Side-chain recognition at a helix and strand edge of 4a-hydroxytetrahydrobiopterin dehydratase

An exposed β-strand beside a helix poses a mixed chemical problem. A partner must satisfy the strand's backbone hydrogen bonds, cover the nonpolar surface next to it and accommodate the surrounding charges. The target here was such a site on a 4a-hydroxytetrahydrobiopterin dehydratase from Myxococcota. All structures and effects on binding were computed, and none was tested by experiment.

Target sequence: MAKKVDDDAIAAFLKGAEDWSREGDSIVRDFKAASDRDAVRAIGRIADLAIGANHHPELTWVYDSLHIVLSTHDVGGLTKKDLHLAGCIDDVLADTPSA

Starting binder: SIIEKYLLKASEIRKGFVEYFSIRLGVPIDIMYIILRVRVKKGNIARELVKTISFKSEEELEKGFKEFLKELEKFLKEFKEEVK

This 84-residue minibinder laid its first helix against the target helix running through Asp36 to Ile51, and paired its first strand with target Leu59 and Trp61. Each mutant was made from, and compared with, the best design so far, called the template.

1. The first mutant combined Glu4Ala, Ser11Trp and Phe21Leu. In the binder's helix, Glu4 had formed a salt bridge with target Arg41 and Ser11 a hydrogen bond with Asp36, while Phe21 in the strand lay against Trp61. The mutant was predicted to bind about as strongly as the template. Ala4 gave up the salt bridge, Trp11 reached target Tyr63, and Leu21 kept the strand pairing. Gains and losses may have cancelled.

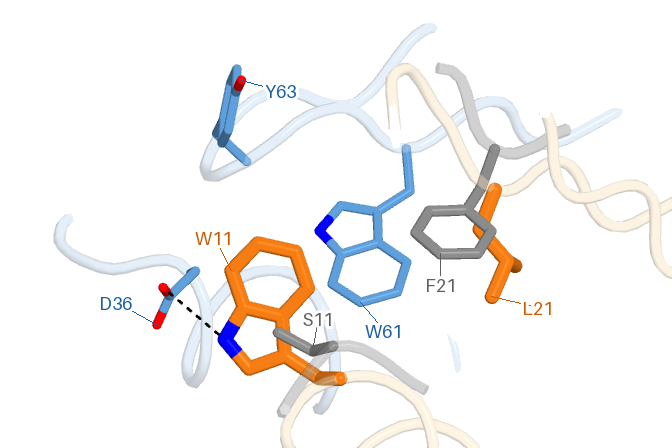
Ser11Trp and Phe21Leu near target Asp36, Trp61 and Tyr63, with old side chains gray, new ones orange and target residues blue. Each close-up shows one of several predicted models, with close polar atoms joined by dashes; the text counts only contacts that most of the models share.

2. Leu25Met altered a strand residue that rested on target Ala47. Predicted binding held steady. Methionine also met only Ala47, so the more flexible chain apparently covered nothing new.

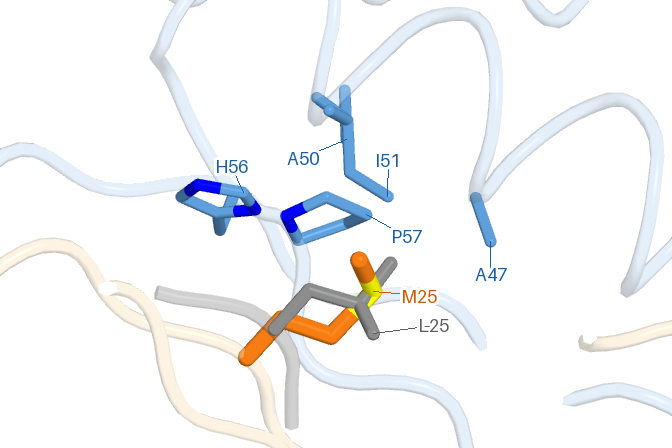
Leu25Met with target Ala47, Ala50, Ile51, His56 and Pro57.

3. Glu19Thr and Leu25Phe changed both ends of the strand, where Glu19 had grazed target Val62 and Leu25 had touched Ala47. The mutant was expected to bind more avidly and became the template. Thr19 stayed peripheral, but Phe25 spread across target Ala47, Ala50, Pro57 and Leu59, and its backbone bonded to His56. The ring plausibly filled a nonpolar hollow between helix and strand, although threonine's preference for strands may also have helped.

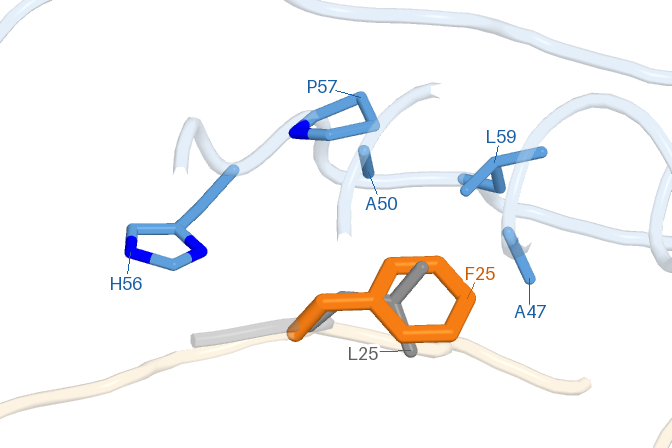
Leu25Phe with target Ala47, Ala50, His56, Pro57 and Leu59.

4. Val27Glu placed a charge in the loop after the strand, where valine had brushed target Asn54 and His56. Computed binding was about as strong as the template's. Glu27 made no lasting contact, and its carboxylate probably stayed in solvent.

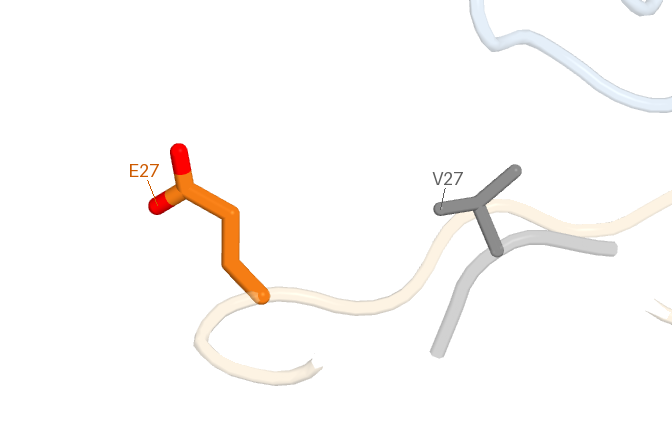
Val27Glu, with the old binder laid onto the new pose and no target residue near enough to draw.

5. Ser22Ile replaced a strand serine that had hydrogen-bonded to target Glu58. Predicted binding improved, and the substitution was kept. Ile22 lay against the same glutamate. An exposed hydrogen bond competes with water and may have been worth less than a β-branched residue that steadied the strand and covered the glutamate's methylenes.

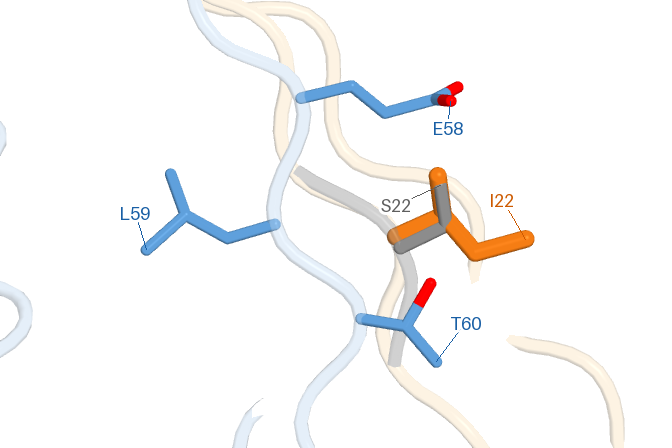
Ser22Ile with target Glu58, Leu59 and Thr60.

6. Tyr20Val and Phe25Leu exchanged two aromatic strand residues, the first lying on target Val62 and the second in the hollow by Ala47. The mutant was expected to bind about as avidly as the template. Val20 still met Val62. Leu25 lost Ala50 and Leu59 but kept Ala47 and Pro57, forming a backbone hydrogen bond with the latter. That bond, or the strand-favoring valine, may have offset the lost coverage.

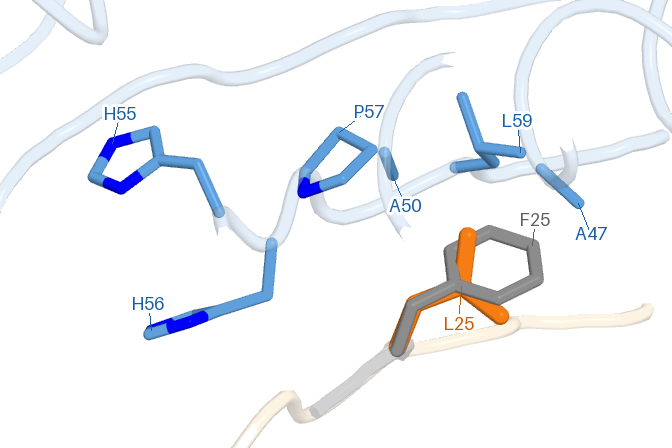
Phe25Leu with target Ala47, Ala50, His55, His56, Pro57 and Leu59.

7. Ile23Val and Arg24Asn shortened neighboring strand residues. Ile23 had paired through its backbone with target Leu59, and Arg24 had lain along Glu58. The mutant was predicted to bind more weakly. Val23 preserved the pairing, but Asn24 scarcely reached Glu58. Losing a positive charge beside this acid was a plausible cause, though the smaller valine could have contributed.

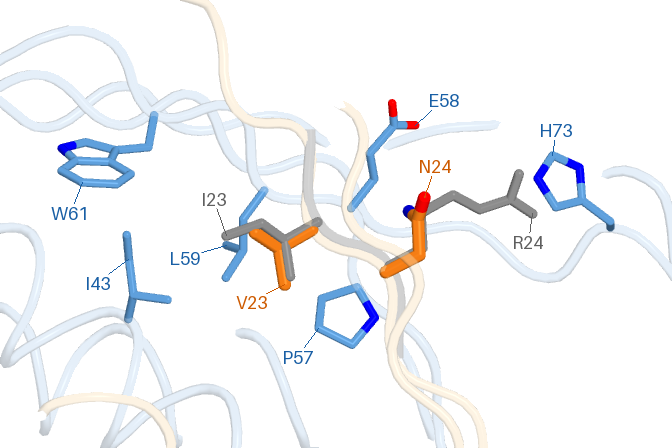
Ile23Val and Arg24Asn with target Ile43, Pro57, Glu58, Leu59, Trp61 and His73.

8. Val27Ser changed the loop valine, which by then rested on target Asn54. Modeled binding held steady. Ser27 hydrogen-bonded to Asn54, and its backbone to His56. These bonds probably repaid little more than the cost of displacing water.

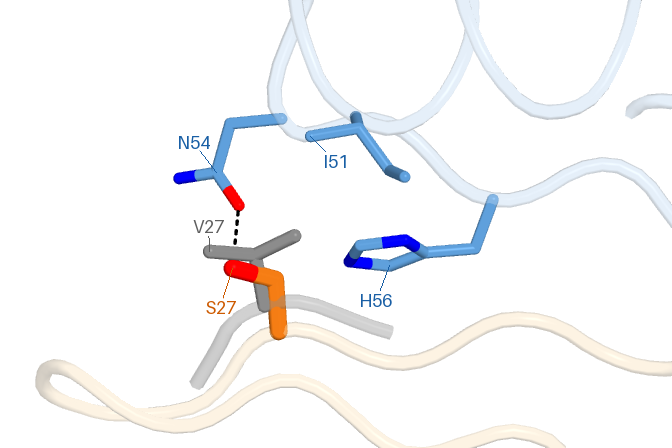
Val27Ser with target Ile51, Asn54 and His56.

9. Ile22His and Phe25Leu replaced the residues covering target Glu58 and the hollow. The mutant was expected to bind less avidly. His22 made only glancing contacts, and Leu25 again missed Ala50 and Leu59. Since Leu25 had been tolerated alongside Val20, the loss of Ile22 was the likelier cause, though it was not isolated.

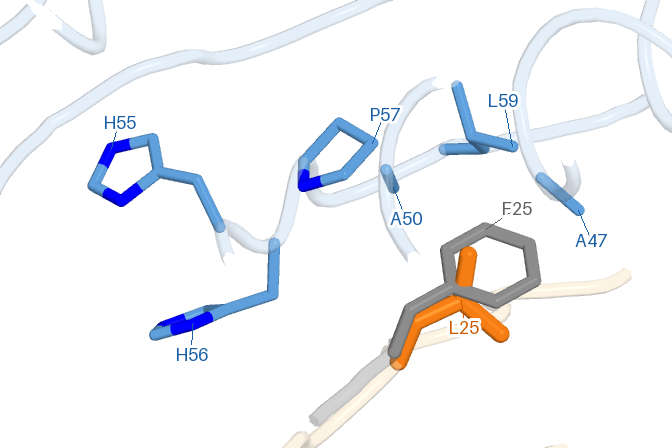
Phe25Leu with target Ala47, Ala50, His55, His56, Pro57 and Leu59.

10. Phe21Leu and Phe25Tyr altered the rings lying on target Trp61 and in the hollow. Predicted binding was far weaker. Leu21 lost the backbone bond to Trp61, Tyr25 lost Pro57 and Leu59, and binder Arg14 lost its salt bridge with target Asp36. Leu21 had paired normally in the first mutant, which suggested that the tyrosine hydroxyl, alone or in combination, disturbed the fit.

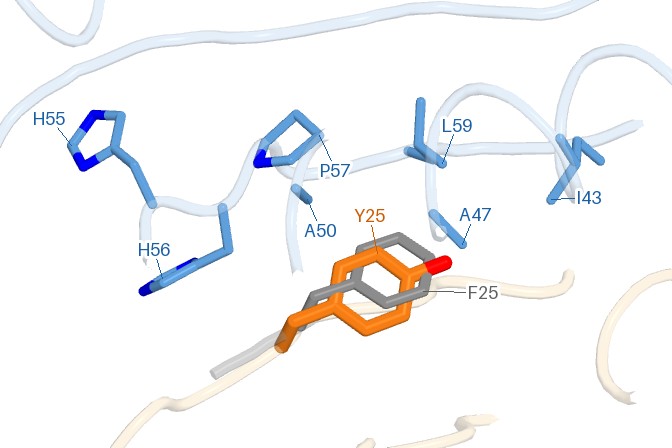
Phe25Tyr with target Ile43, Ala47, Ala50, His55, His56, Pro57 and Leu59.

11. Thr19Asp changed a strand residue that only skimmed target Val62 and Tyr63. Computed binding deteriorated. Asp19 remained marginal, so its contacts explained little. Aspartate is a poor strand former and may have loosened this end of the binder's strand.

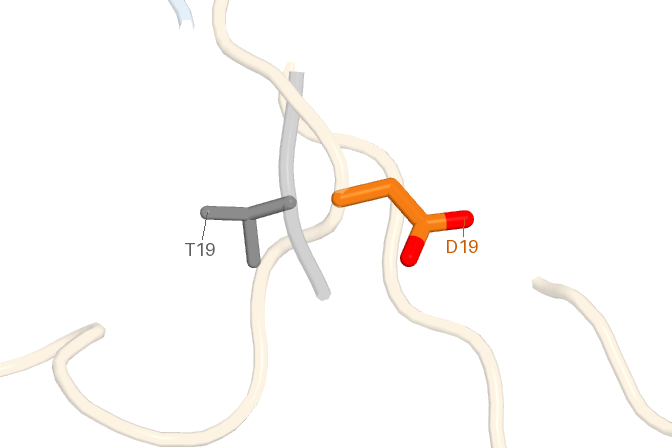
Thr19Asp, with no target residue near enough to draw.

12. Phe21His substituted imidazole for the phenyl ring against target Trp61. The mutant was expected to bind less avidly. His21 kept both the backbone bond and the side-chain contact, so the penalty probably came from shielding a polar ring against a nonpolar surface.

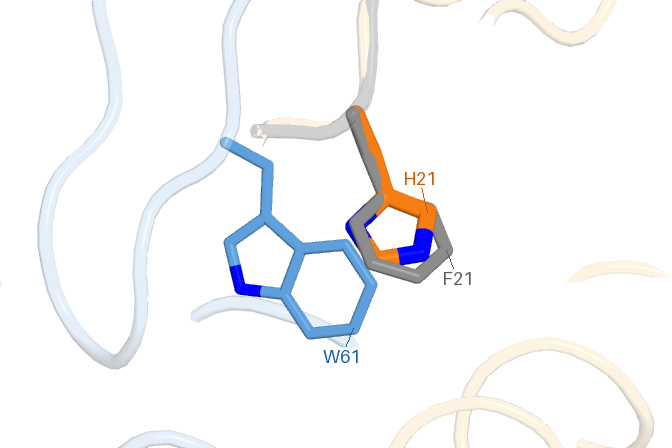
Phe21His with target Trp61.

13. Leu8Gln and Phe25Tyr added polarity to a helix residue touching target Arg37 and Val40, and to the ring in the hollow. The mutant was predicted to bind more weakly. Gln8 lost Arg37, and Tyr25 again failed to reach Leu59. Both tyrosine mutants thus hinted that the hollow disfavored a hydroxyl, but each carried a second substitution.

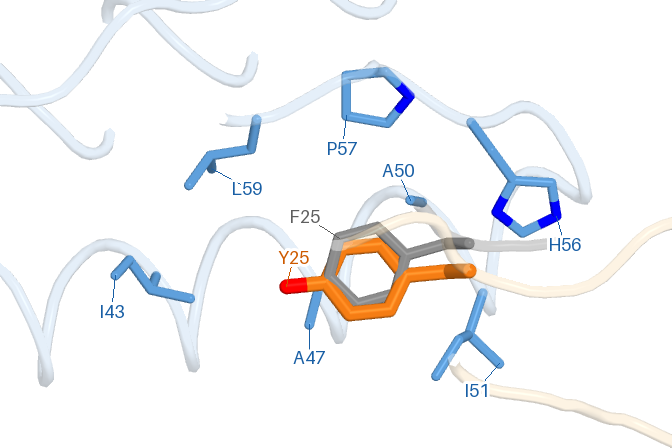
Phe25Tyr with target Ile43, Ala47, Ala50, Ile51, His56, Pro57 and Leu59.

14. Tyr20Met replaced the strand tyrosine resting on target Val62. Predicted binding improved, and this mutant became the template. Met20 spanned both Thr60 and Val62. Its flexible chain presumably followed this face of the target strand better than a rigid ring or the short valine tried earlier.

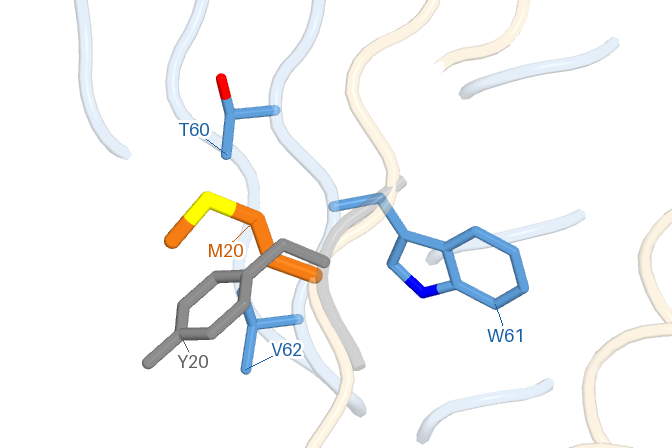
Tyr20Met with target Thr60, Trp61 and Val62.

15. Ala10Leu enlarged a helix residue that had no persistent target contact. The mutant was expected to bind far less avidly. Leu10 only grazed target Trp61, while binder Ser11, Phe17 and Arg24 lost their polar bonds to target Asp36, Tyr63 and Glu58, respectively. Such scattered losses suggested that the added bulk shifted the binder's helix relative to its strand.

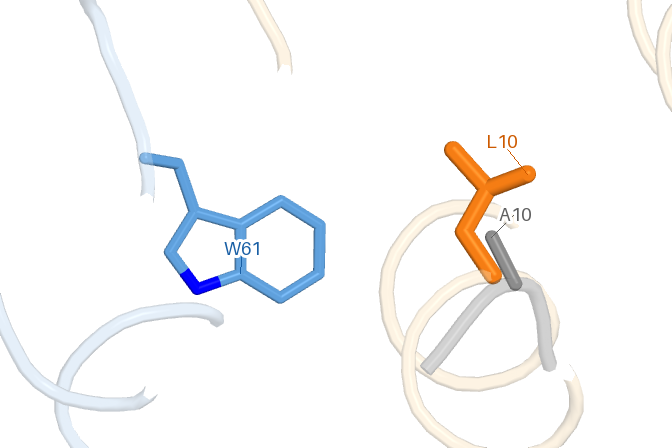
Ala10Leu with target Trp61.

16. Ser1Asn, Ile3Val and Phe21Val were made together. Near the amino terminus, Ser1 and Ile3 had lightly touched target Gly44, and Ile3 also Ala47, while Phe21 had lain on Trp61. The mutant was predicted to bind more strongly, and all three were carried forward. Asn1 hydrogen-bonded to target Asp48 and the Gly44 backbone, Val3 settled on Gly44 and Ala47, and Val21 retained Trp61. Glycine leaves its backbone open to close approach, which the new terminus may have exploited, but no substitution could be credited alone.

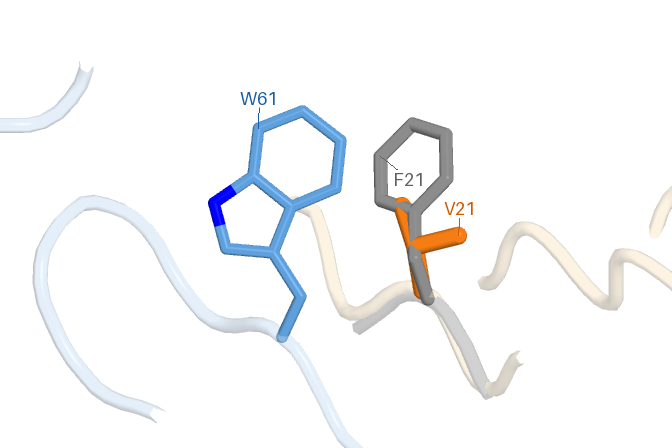
Phe21Val with target Trp61.

17. Pro28Val, Met32His and Lys77Asn lay in a loop, the second strand and the second helix. Only Met32 had made steady contact, with target Ile51. Modeled binding was essentially unchanged. His32 still met Ile51 and the other two stayed out of the interface, which probably explained the tolerance.

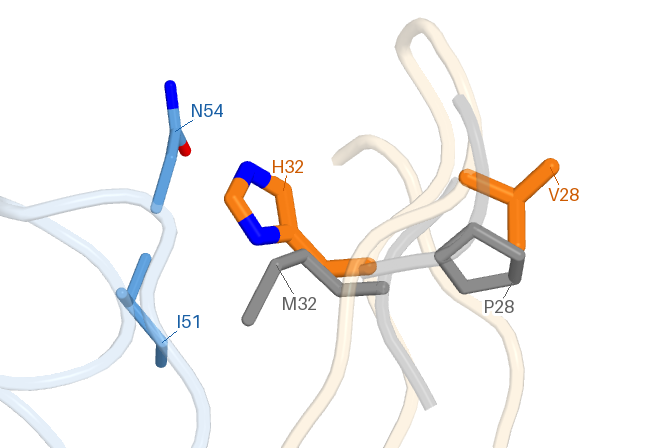
Met32His and Pro28Val with target Ile51 and Asn54.

18. Val27Glu and Met32His replaced the residues touching target Asn54 and Ile51. The mutant was expected to bind far less avidly. Glu27 bonded to target His56 but came close to Asp74, His32 left Ile51, and binder Phe25 lost its backbone bond to Pro57. Each substitution had been tolerated in another setting. Together they may have moved the loop, bringing like charges close and straining the strand pairing.

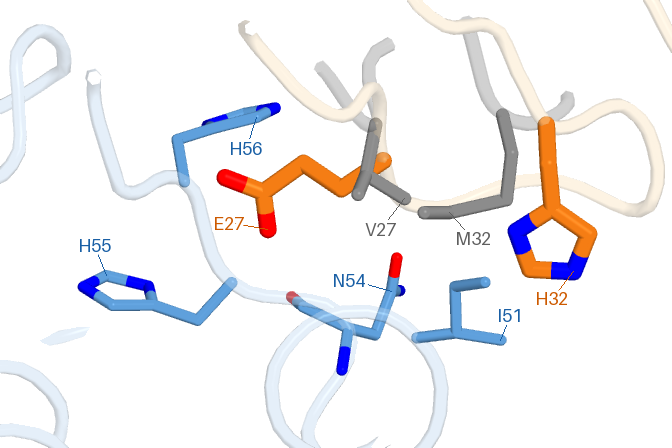
Val27Glu and Met32His with target Ile51, Asn54, His55 and His56.

The best design was mutant 16, which carried Ser1Asn, Ile3Val, Glu19Thr, Tyr20Met, Phe21Val, Ser22Ile and Leu25Phe. It was predicted to bind far better than the starting binder, with a confidently modeled interface.

Final binder: NIVEKYLLKASEIRKGFVTMVIIRFGVPIDIMYIILRVRVKKGNIARELVKTISFKSEEELEKGFKEFLKELEKFLKEFKEEVK

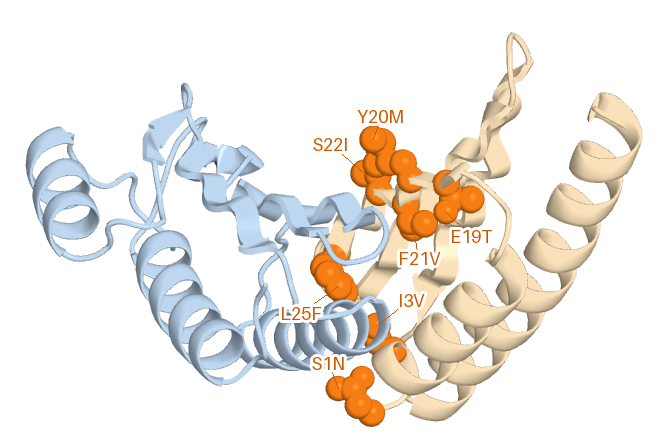
The final complex, with the target pale blue, the binder pale orange and side chains that differ from the start as orange spheres.

The predictions favored a binder strand paired through positions 21, 23 and 25 with target Trp61, Leu59 and Pro57, and dressed with largely nonpolar side chains. Position 20 suited methionine across target Thr60 and Val62, position 21 a hydrophobic residue that need not be aromatic, and position 22 isoleucine over Glu58. Phenylalanine at 25 covered the hollow most fully, though leucine could serve. Threonine at 19 and arginine at 24, beside target Glu58, completed the strand.

In the binder's helix, the favored design set Val3, Leu7 and Leu8 against the target surface around Val40, Ile43, Gly44 and Ala47. Asn1, Glu4 and Arg14 answered the charges of target Asp48, Arg41 and Asp36, respectively, while binder Met32 and Phe55 covered target Ile51. The predictions argued against bulk at position 10, aspartate at 19 and histidine at 21. On the evidence of combined substitutions, they also disfavored glutamine at 8, histidine at 22, shortening 23 and 24, tyrosine at 25, and an acid at 27 together with histidine at 32.